A glutamate on a helix of the target, a thioredoxin-dependent peroxiredoxin from Planctomycetota, marks the site studied here. Acidic neighbors surround it, and nearby runs a loop carrying arginine, leucine, proline and tyrosine. The binder is a nanobody, numbered sequentially along its chain, as is the target. Every structure and binding effect described here is a computational prediction, not a measurement.

Target sequence: MASLQVGDLVPDLSGTDQSGRTVRLSDFRGQCVVLFFYPKNNTPVCTQEACRFRDLHEEFVEENTVVIGVSGDSEASHQQFADKQRLPYVLISDSAGTWRGAFGVPRMLALFPGRVTYVVDPEGRIRHITNSAMNAQRHVDEAREAVRAIRGQAGG

Starting nanobody: QVQLQESGGGLVQAGGSLRLSCAASGRITFITRMGWYRQAPGKERELVATILYSGRTKYADSVRGRFTIARDNAKNTVYLQMNSLNPEDTAVYYCNARNVYNYYRDSADYWGQGTQVTVSS

Folding the sequences together gives this model.
Amino acid sequence: MASLQVGDLVPDLSGTDQSGRTVRLSDFRGQCVVLFFYPKNNTPVCTQEACRFRDLHEEFVEENTVVIGVSGDSEASHQQFADKQRLPYVLISDSAGTWRGAFGVPRMLALFPGRVTYVVDPEGRIRHITNSAMNAQRHVDEAREAVRAIRGQAGG
Amino acid sequence: QVQLQESGGGLVQAGGSLRLSCAASGRITFITRMGWYRQAPGKERELVATILYSGRTKYADSVRGRFTIARDNAKNTVYLQMNSLNPEDTAVYYCNARNVYNYYRDSADYWGQGTQVTVSS
């Protein structure tokens, strides 16, 4: 499948968060969205990434930005992960791979689910992509910079 | 529900110092922001300082350089070191905390009961 690129309109996907609520990407038009795909709950790099997004969460909120994590783990696993790590943002259960498929998320070494973060502007277009298997901090730092750049352009 | 317990207020001479603290307790999920506000008689409540979980701070112009805000994330406690106090700093000081209850931006702000700071000339 072709990967989505910077400038592409994100598909209007819906999925279920860790509490069983339905989440639609189109509900966030008017806000930036940081959508980070990660391989698996409760692993070291994934936990570092999720916790850094948590630690900086209010900075994203102040920039009118929603943070959404996506992995193939179950809703129950996401609930446990969010409770354990005190995650204040949405985790989508992509057990069928529908979200990864629609984005064309690159695989790691052609074998494993990739670690890729998409920054989406208020019109629903991708403005930045971070693809890094092992550098959790880079995903969060690049997302923060991209959101700030989008808000600076929109504000004038 | 979150409860905020303030301490450290009192009477001090101009040029003096006070250190306020405020501990959050109760059903805490994740406190993203803590801060101090103040209200002098006949005036609206105004921001003094805030601090995010990340350590990022913001200060009112009137206190910049004299007041320092800090937080201990493990204890859910915020501090305000107030130096070079002057009579215009006299007010009731309120602790504020924002707790995020669920991951879809559902949050609430909580307020302490306030602690009086009085600066005599």

That glutamate is the target's E58. At the start it forms salt bridges with the binder's R33 and R98 and a hydrogen bond with its T32. Each trial mutates the template, meaning the best nanobody so far.

We begin with T29F in CDR1, and the predicted result is a large gain in binding over the template. The threonine only grazes the target's R86, whereas phenylalanine lies against R86 and L87, plausibly covering nonpolar surface that threonine leaves open. Elsewhere, the binder's R56 gains a salt bridge to the target's E59, and its Y103 a backbone hydrogen bond to P88. T29F enters the template.

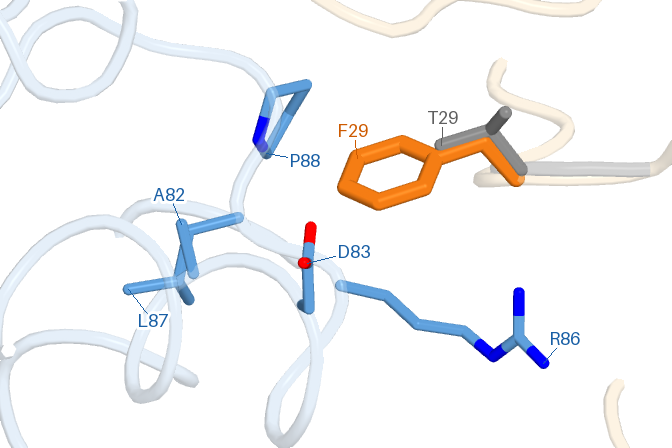
T29F near target R86, L87 and P88, with the old side chain gray, the new one orange and target residues blue. The close-ups each come from a single predicted structure, whose polar contacts are dashed; the discussion ignores those that don't recur across predictions.

Basically, S54K in CDR2 pushes predicted binding downward. Serine hydrogen-bonds to the target's E59. Lysine gives that up, rests against D55 and L56, and comes near the target's R52, so like-charge repulsion may contribute even on this acidic helix. The template keeps serine.

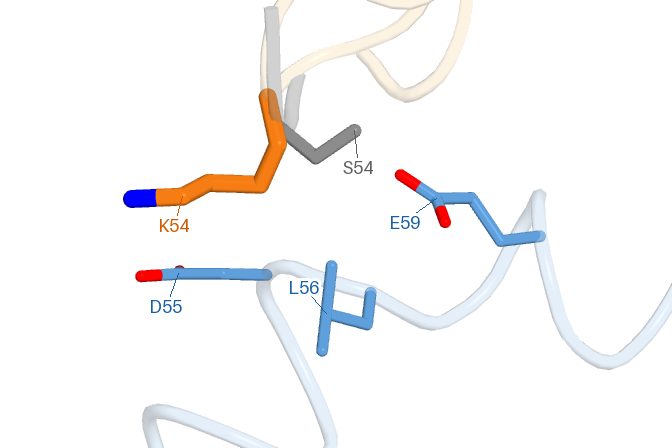
S54K with target D55, L56 and E59.

In simulations, the F29P variant binds far less favorably than the template. Proline leaves the target's L87 and scarcely reaches R86. The pose shifts, and CDR3 finds new contacts with the target's H57, V61 and P88, but these apparently cannot replace the ring's packing. F29 stays.

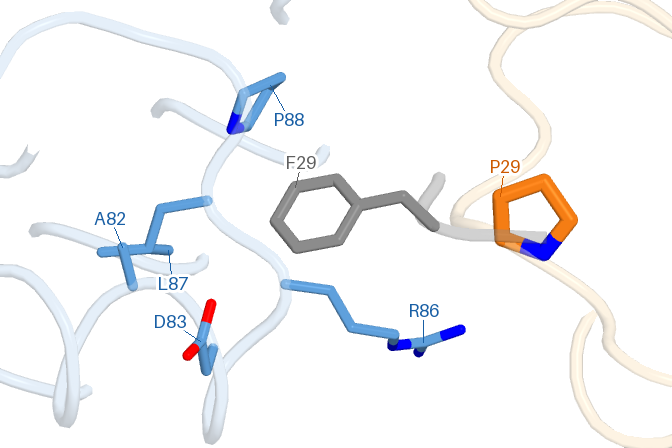
F29P with target R86, L87 and P88.

Next is S54G+R56T in CDR2, and the predicted result is a large loss. Glycine trades the hydrogen bond to the target's E59 for a backbone bond to D55. Threonine hydrogen-bonds to E59 but cannot keep arginine's salt bridge. Removing a like charge near the target's R148 does not rescue the pair, nor does a new bridge from binder K58 to target E62. Neither mutation is kept, and their effects cannot be separated.

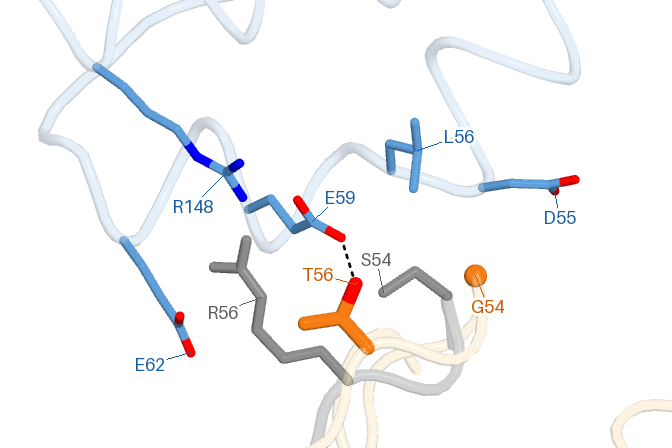
S54G+R56T with target D55, L56, E59, E62 and R148.

I28P+Y104F leaves predicted binding about where it was. In CDR1, isoleucine has no lasting contact and proline just brushes the target's R86. In CDR3, the ring at 104 moves from the target's R21 to V90, perhaps an even exchange. The template is unchanged.

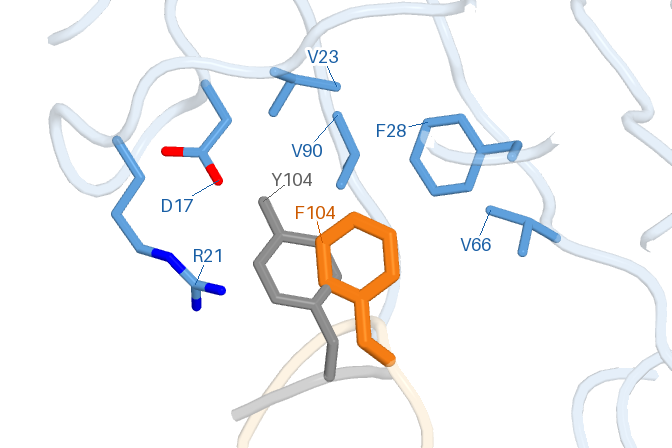
Y104F with target D17, R21 and V90.

The F29L+F30L variant is modelled to bind more favorably than the template. Leucine 29 keeps contact with the target's R86, adds a backbone hydrogen bond to it, and exchanges L87 for P88. Leucine 30 keeps the target's R54 and also reaches P88. The binder's Y103 loses its backbone bond to P88 but settles against Q18 and A82. Branched aliphatic side chains may fit around the proline better than two rings, though neither mutation can be credited alone. Both are carried forward.

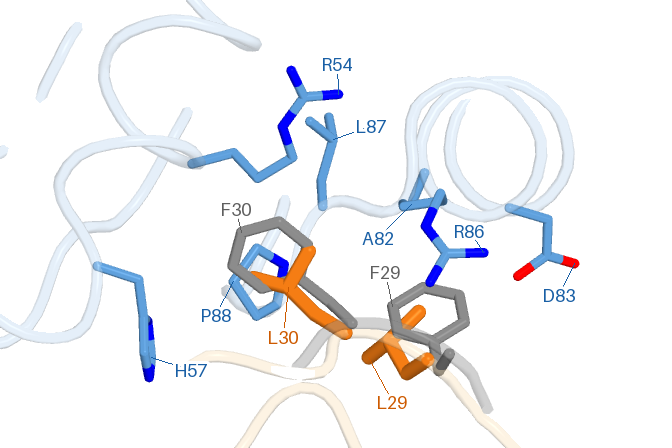
F29L+F30L with target R54, R86, L87 and P88.

For L30M+Y103F, the prediction is a large loss relative to this new template, where the binder's L30 contacts the target's R54 and P88 and its Y103 hydrogen-bonds to Q79 and D83. Phenylalanine lacks the hydroxyl for such bonds, but the variant has no reliable pose, so the cause is uncertain. Both are dropped.

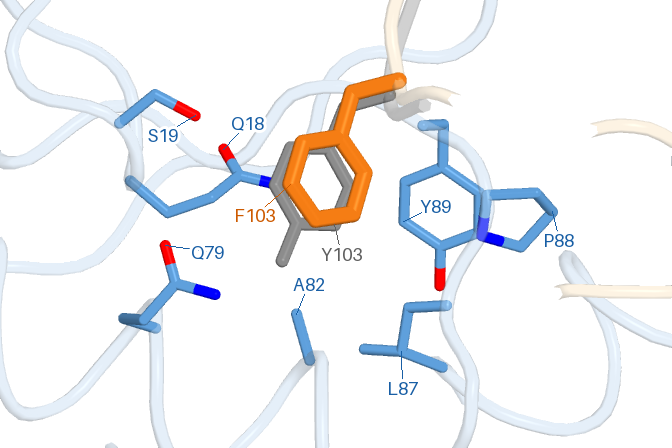
Y103F with target Q18, Q79, A82 and Y89.

Y53H+Y104V sends predicted binding sharply downward. In the template, the binder's Y53 lies against the target's R54 and D55, while its Y104 covers R21 and V90 and hydrogen-bonds to D17. Smaller side chains might leave these surfaces bare, but no trustworthy pose shows it. Both tyrosines stay.

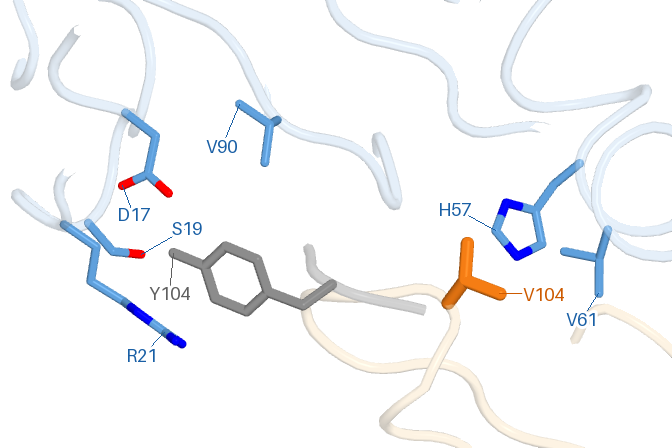
Y104V laid onto the earlier design's pose, with target D17, R21 and V90.

S54K returns on the current template, and in simulations it binds far less favorably. No dependable pose emerges to show what replaces serine's hydrogen bond to the target's E59. Lysine is now disfavored in two backgrounds, and serine remains.

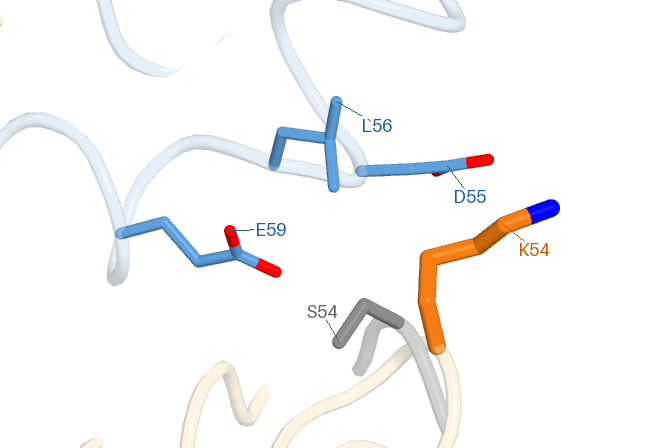
S54K with target D55, L56 and E59.

With N102D in CDR3, the computed result is a loss in binding. Asparagine hardly meets the target's P88, while aspartate forms a salt bridge with R21. However, the binder's neighboring Y103 loses the target's A82 and D83, so the bridge may pull the loop out of place. N102 stays.

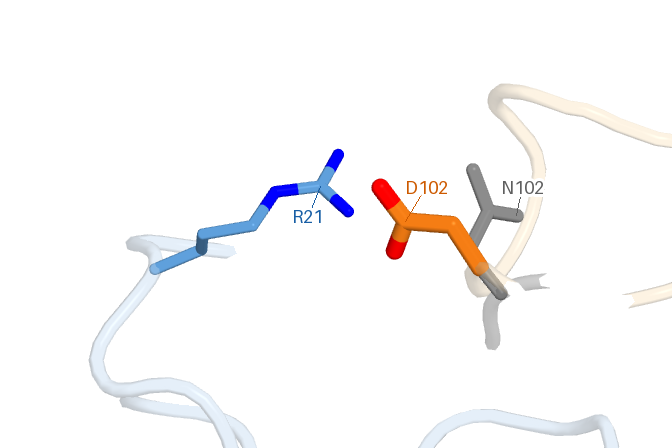
N102D with target R21.

I28D drives predicted binding far down. Like isoleucine, aspartate only skims the target's R86, forming no salt bridge. The losses appear elsewhere: the binder's L29 leaves R86, its Y53 leaves R54, and its K58 replaces R56 as partner to the target's E62. The local contacts do not explain this, and the mutation is discarded.

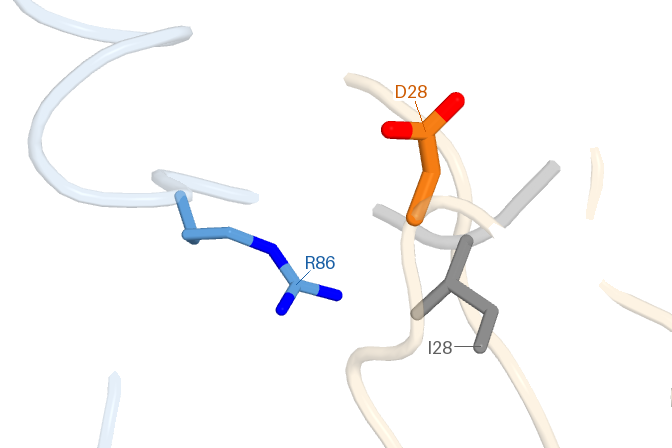
I28D with target R86.

Modelled with the target, T32K+Y103W binds far less favorably than the template. The binder's T32 touches the target's H57 and hydrogen-bonds to E58, and its Y103 sits among Q18, A82 and Y89. Both replacements are larger and may crowd these spots, but without a credible pose that is conjecture. Neither is kept.

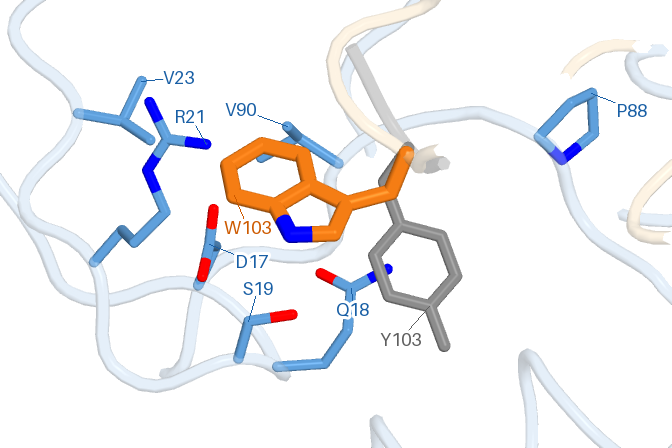
Y103W laid onto the earlier design's pose, with target Q18, R21, P88 and V90.

For L29F+N99P, the predicted result is a large loss, and the pose is unresolved. The binder's L29 contacts the target's R86 and P88, while its N99 has no stable partner. Phenylalanine served well at 29 earlier, so proline may be distorting CDR3, though this pair cannot establish that. The template stands.

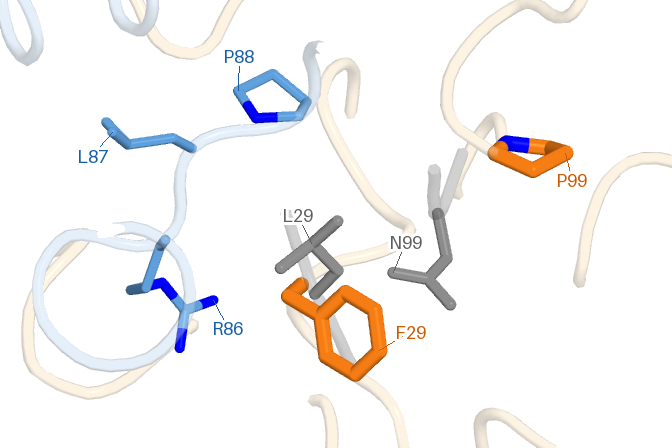
L29F+N99P laid onto the earlier design's pose, with target R86, L87 and P88.

Basically, Y103Q+Y104E moves predicted binding almost nowhere. Glutamine loses tyrosine's bonds to the target's Q79 and D83, but hydrogen-bonds to S19 and touches Q18 and V90. Glutamate leaves the target's D17, R21 and V90 to bond with H57. This stretch of CDR3 seems to have an alternative, polar arrangement, but the template keeps its tyrosines.

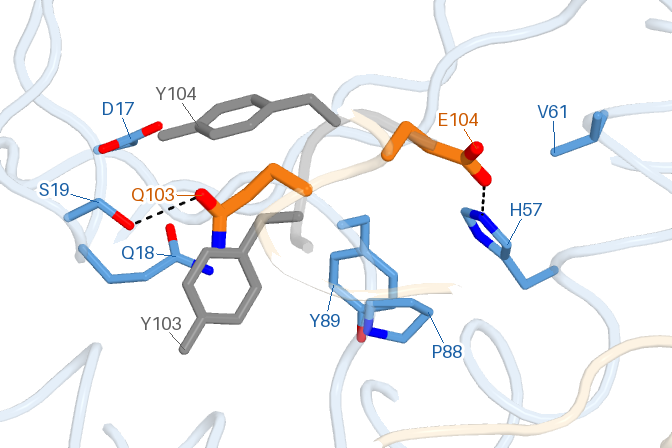
Y103Q+Y104E with target D17, Q18, S19 and H57.

In simulations, L52M+R105K binds far less favorably than the template. Methionine in CDR2 keeps leucine's contact with the target's E58 but loses E59. Lysine in CDR3 lacks arginine's hydrogen bond to the backbone of the target's T65, suggesting that charge alone cannot do this job. The binder's Y103 also loses A82 and D83. Both mutations are dropped.

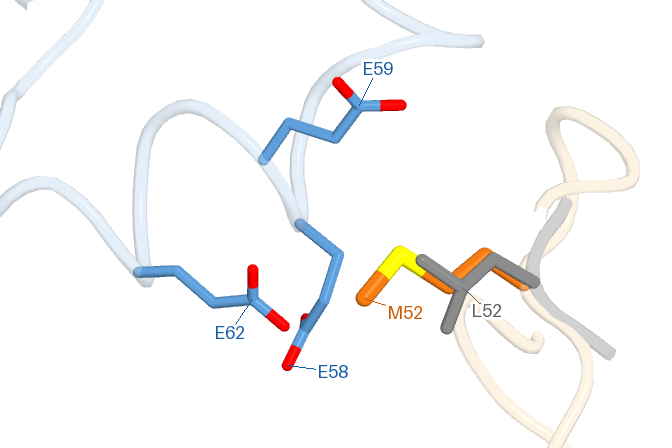
L52M with target E58, E59 and E62.

For Y103W+R105I, the computed outcome is a loss in binding. Tryptophan lies against the target's P88 and Y89 without tyrosine's hydrogen bonds, and isoleucine finds no lasting partner in place of T65. Either loss of polar contact could be responsible, and neither mutation is retained.

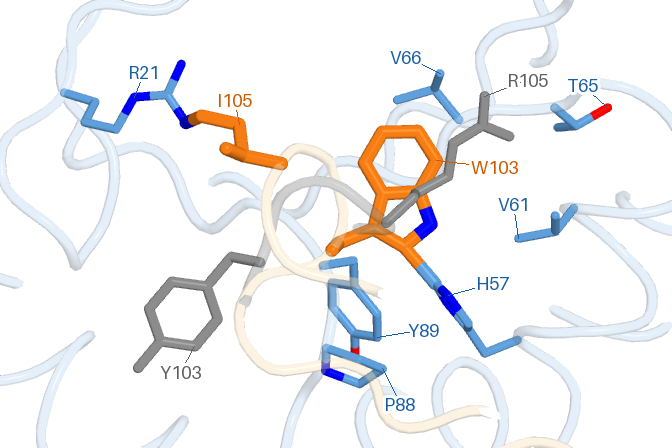
Y103W+R105I with target T65, V66, P88 and Y89.

T32S+L52T pushes predicted binding upward. Serine keeps the hydrogen bond to the target's E58 while giving up threonine's packing there and at H57. Threonine 52 still touches E58 and now hydrogen-bonds to E59. The binder's L30 reaches H57, and its R33 lies against E58. Small hydroxyl side chains plausibly let the nanobody sit snugly on the acidic helix, though the credit belongs to the pair. Both enter the template.

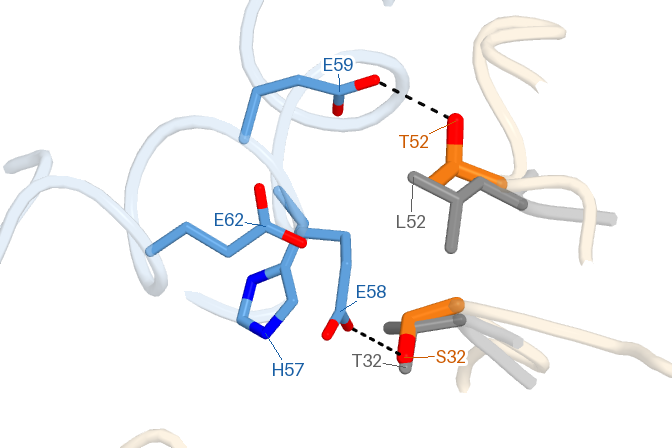
T32S+L52T with target H57, E58, E59 and E62.

The L29T variant is modelled to bind far less favorably than the template. Threonine makes a backbone hydrogen bond to the target's R86 but loses leucine's packing against R86 and P88, and the binder's Y103 loses A82 and D83. As with T29F and F29P, the inference is that this position needs nonpolar reach. L29 stays.

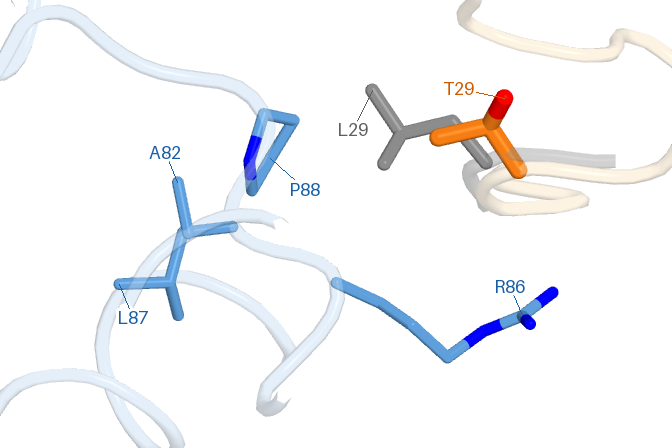
L29T with target A82, R86, L87 and P88.

The best design overall therefore carries T29L+F30L+T32S+L52T. It is predicted to bind far better than the starting nanobody, and its interface is modelled with confidence.

Final nanobody: QVQLQESGGGLVQAGGSLRLSCAASGRILLISRMGWYRQAPGKERELVATITYSGRTKYADSVRGRFTIARDNAKNTVYLQMNSLNPEDTAVYYCNARNVYNYYRDSADYWGQGTQVTVSS

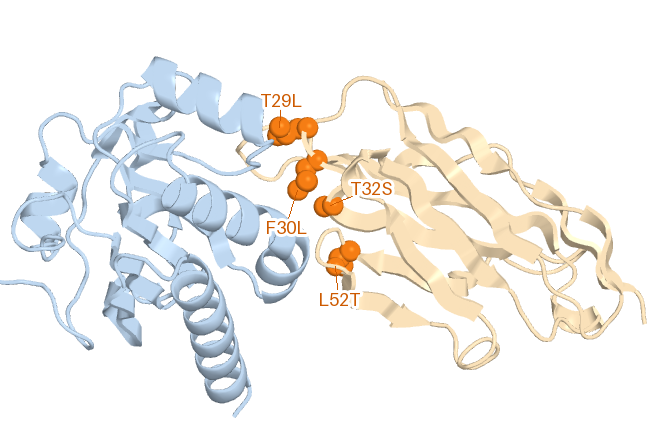
The final complex, with the target pale blue, the binder pale orange and side chains that differ from the start as orange spheres.

What does this target want? The predictions favor a sizable hydrophobic side chain at binder position 29, against the target's R86 to P88 loop, with leucines at both 29 and 30 the best combination tried. Facing the target's E58 and E59, they favor small hydroxyl side chains at binder positions 32, 52 and 54. The binder's R33, R98 and R56 supply salt bridges to E58, E59 and E62, although the first two are never varied. Tyrosines at binder positions 53, 103 and 104 and arginine at 105 complete the interface, with glutamine 103 plus glutamate 104 a comparable alternative.

The predictions disfavor threonine or proline at binder position 29, lysine at 54, and aspartate at 28 or 102. Replacing the binder's R56 or R105 also fares poorly, though only in paired mutations. A new salt bridge is no guarantee of better predicted binding, so judge each mutation by what happens across the whole interface.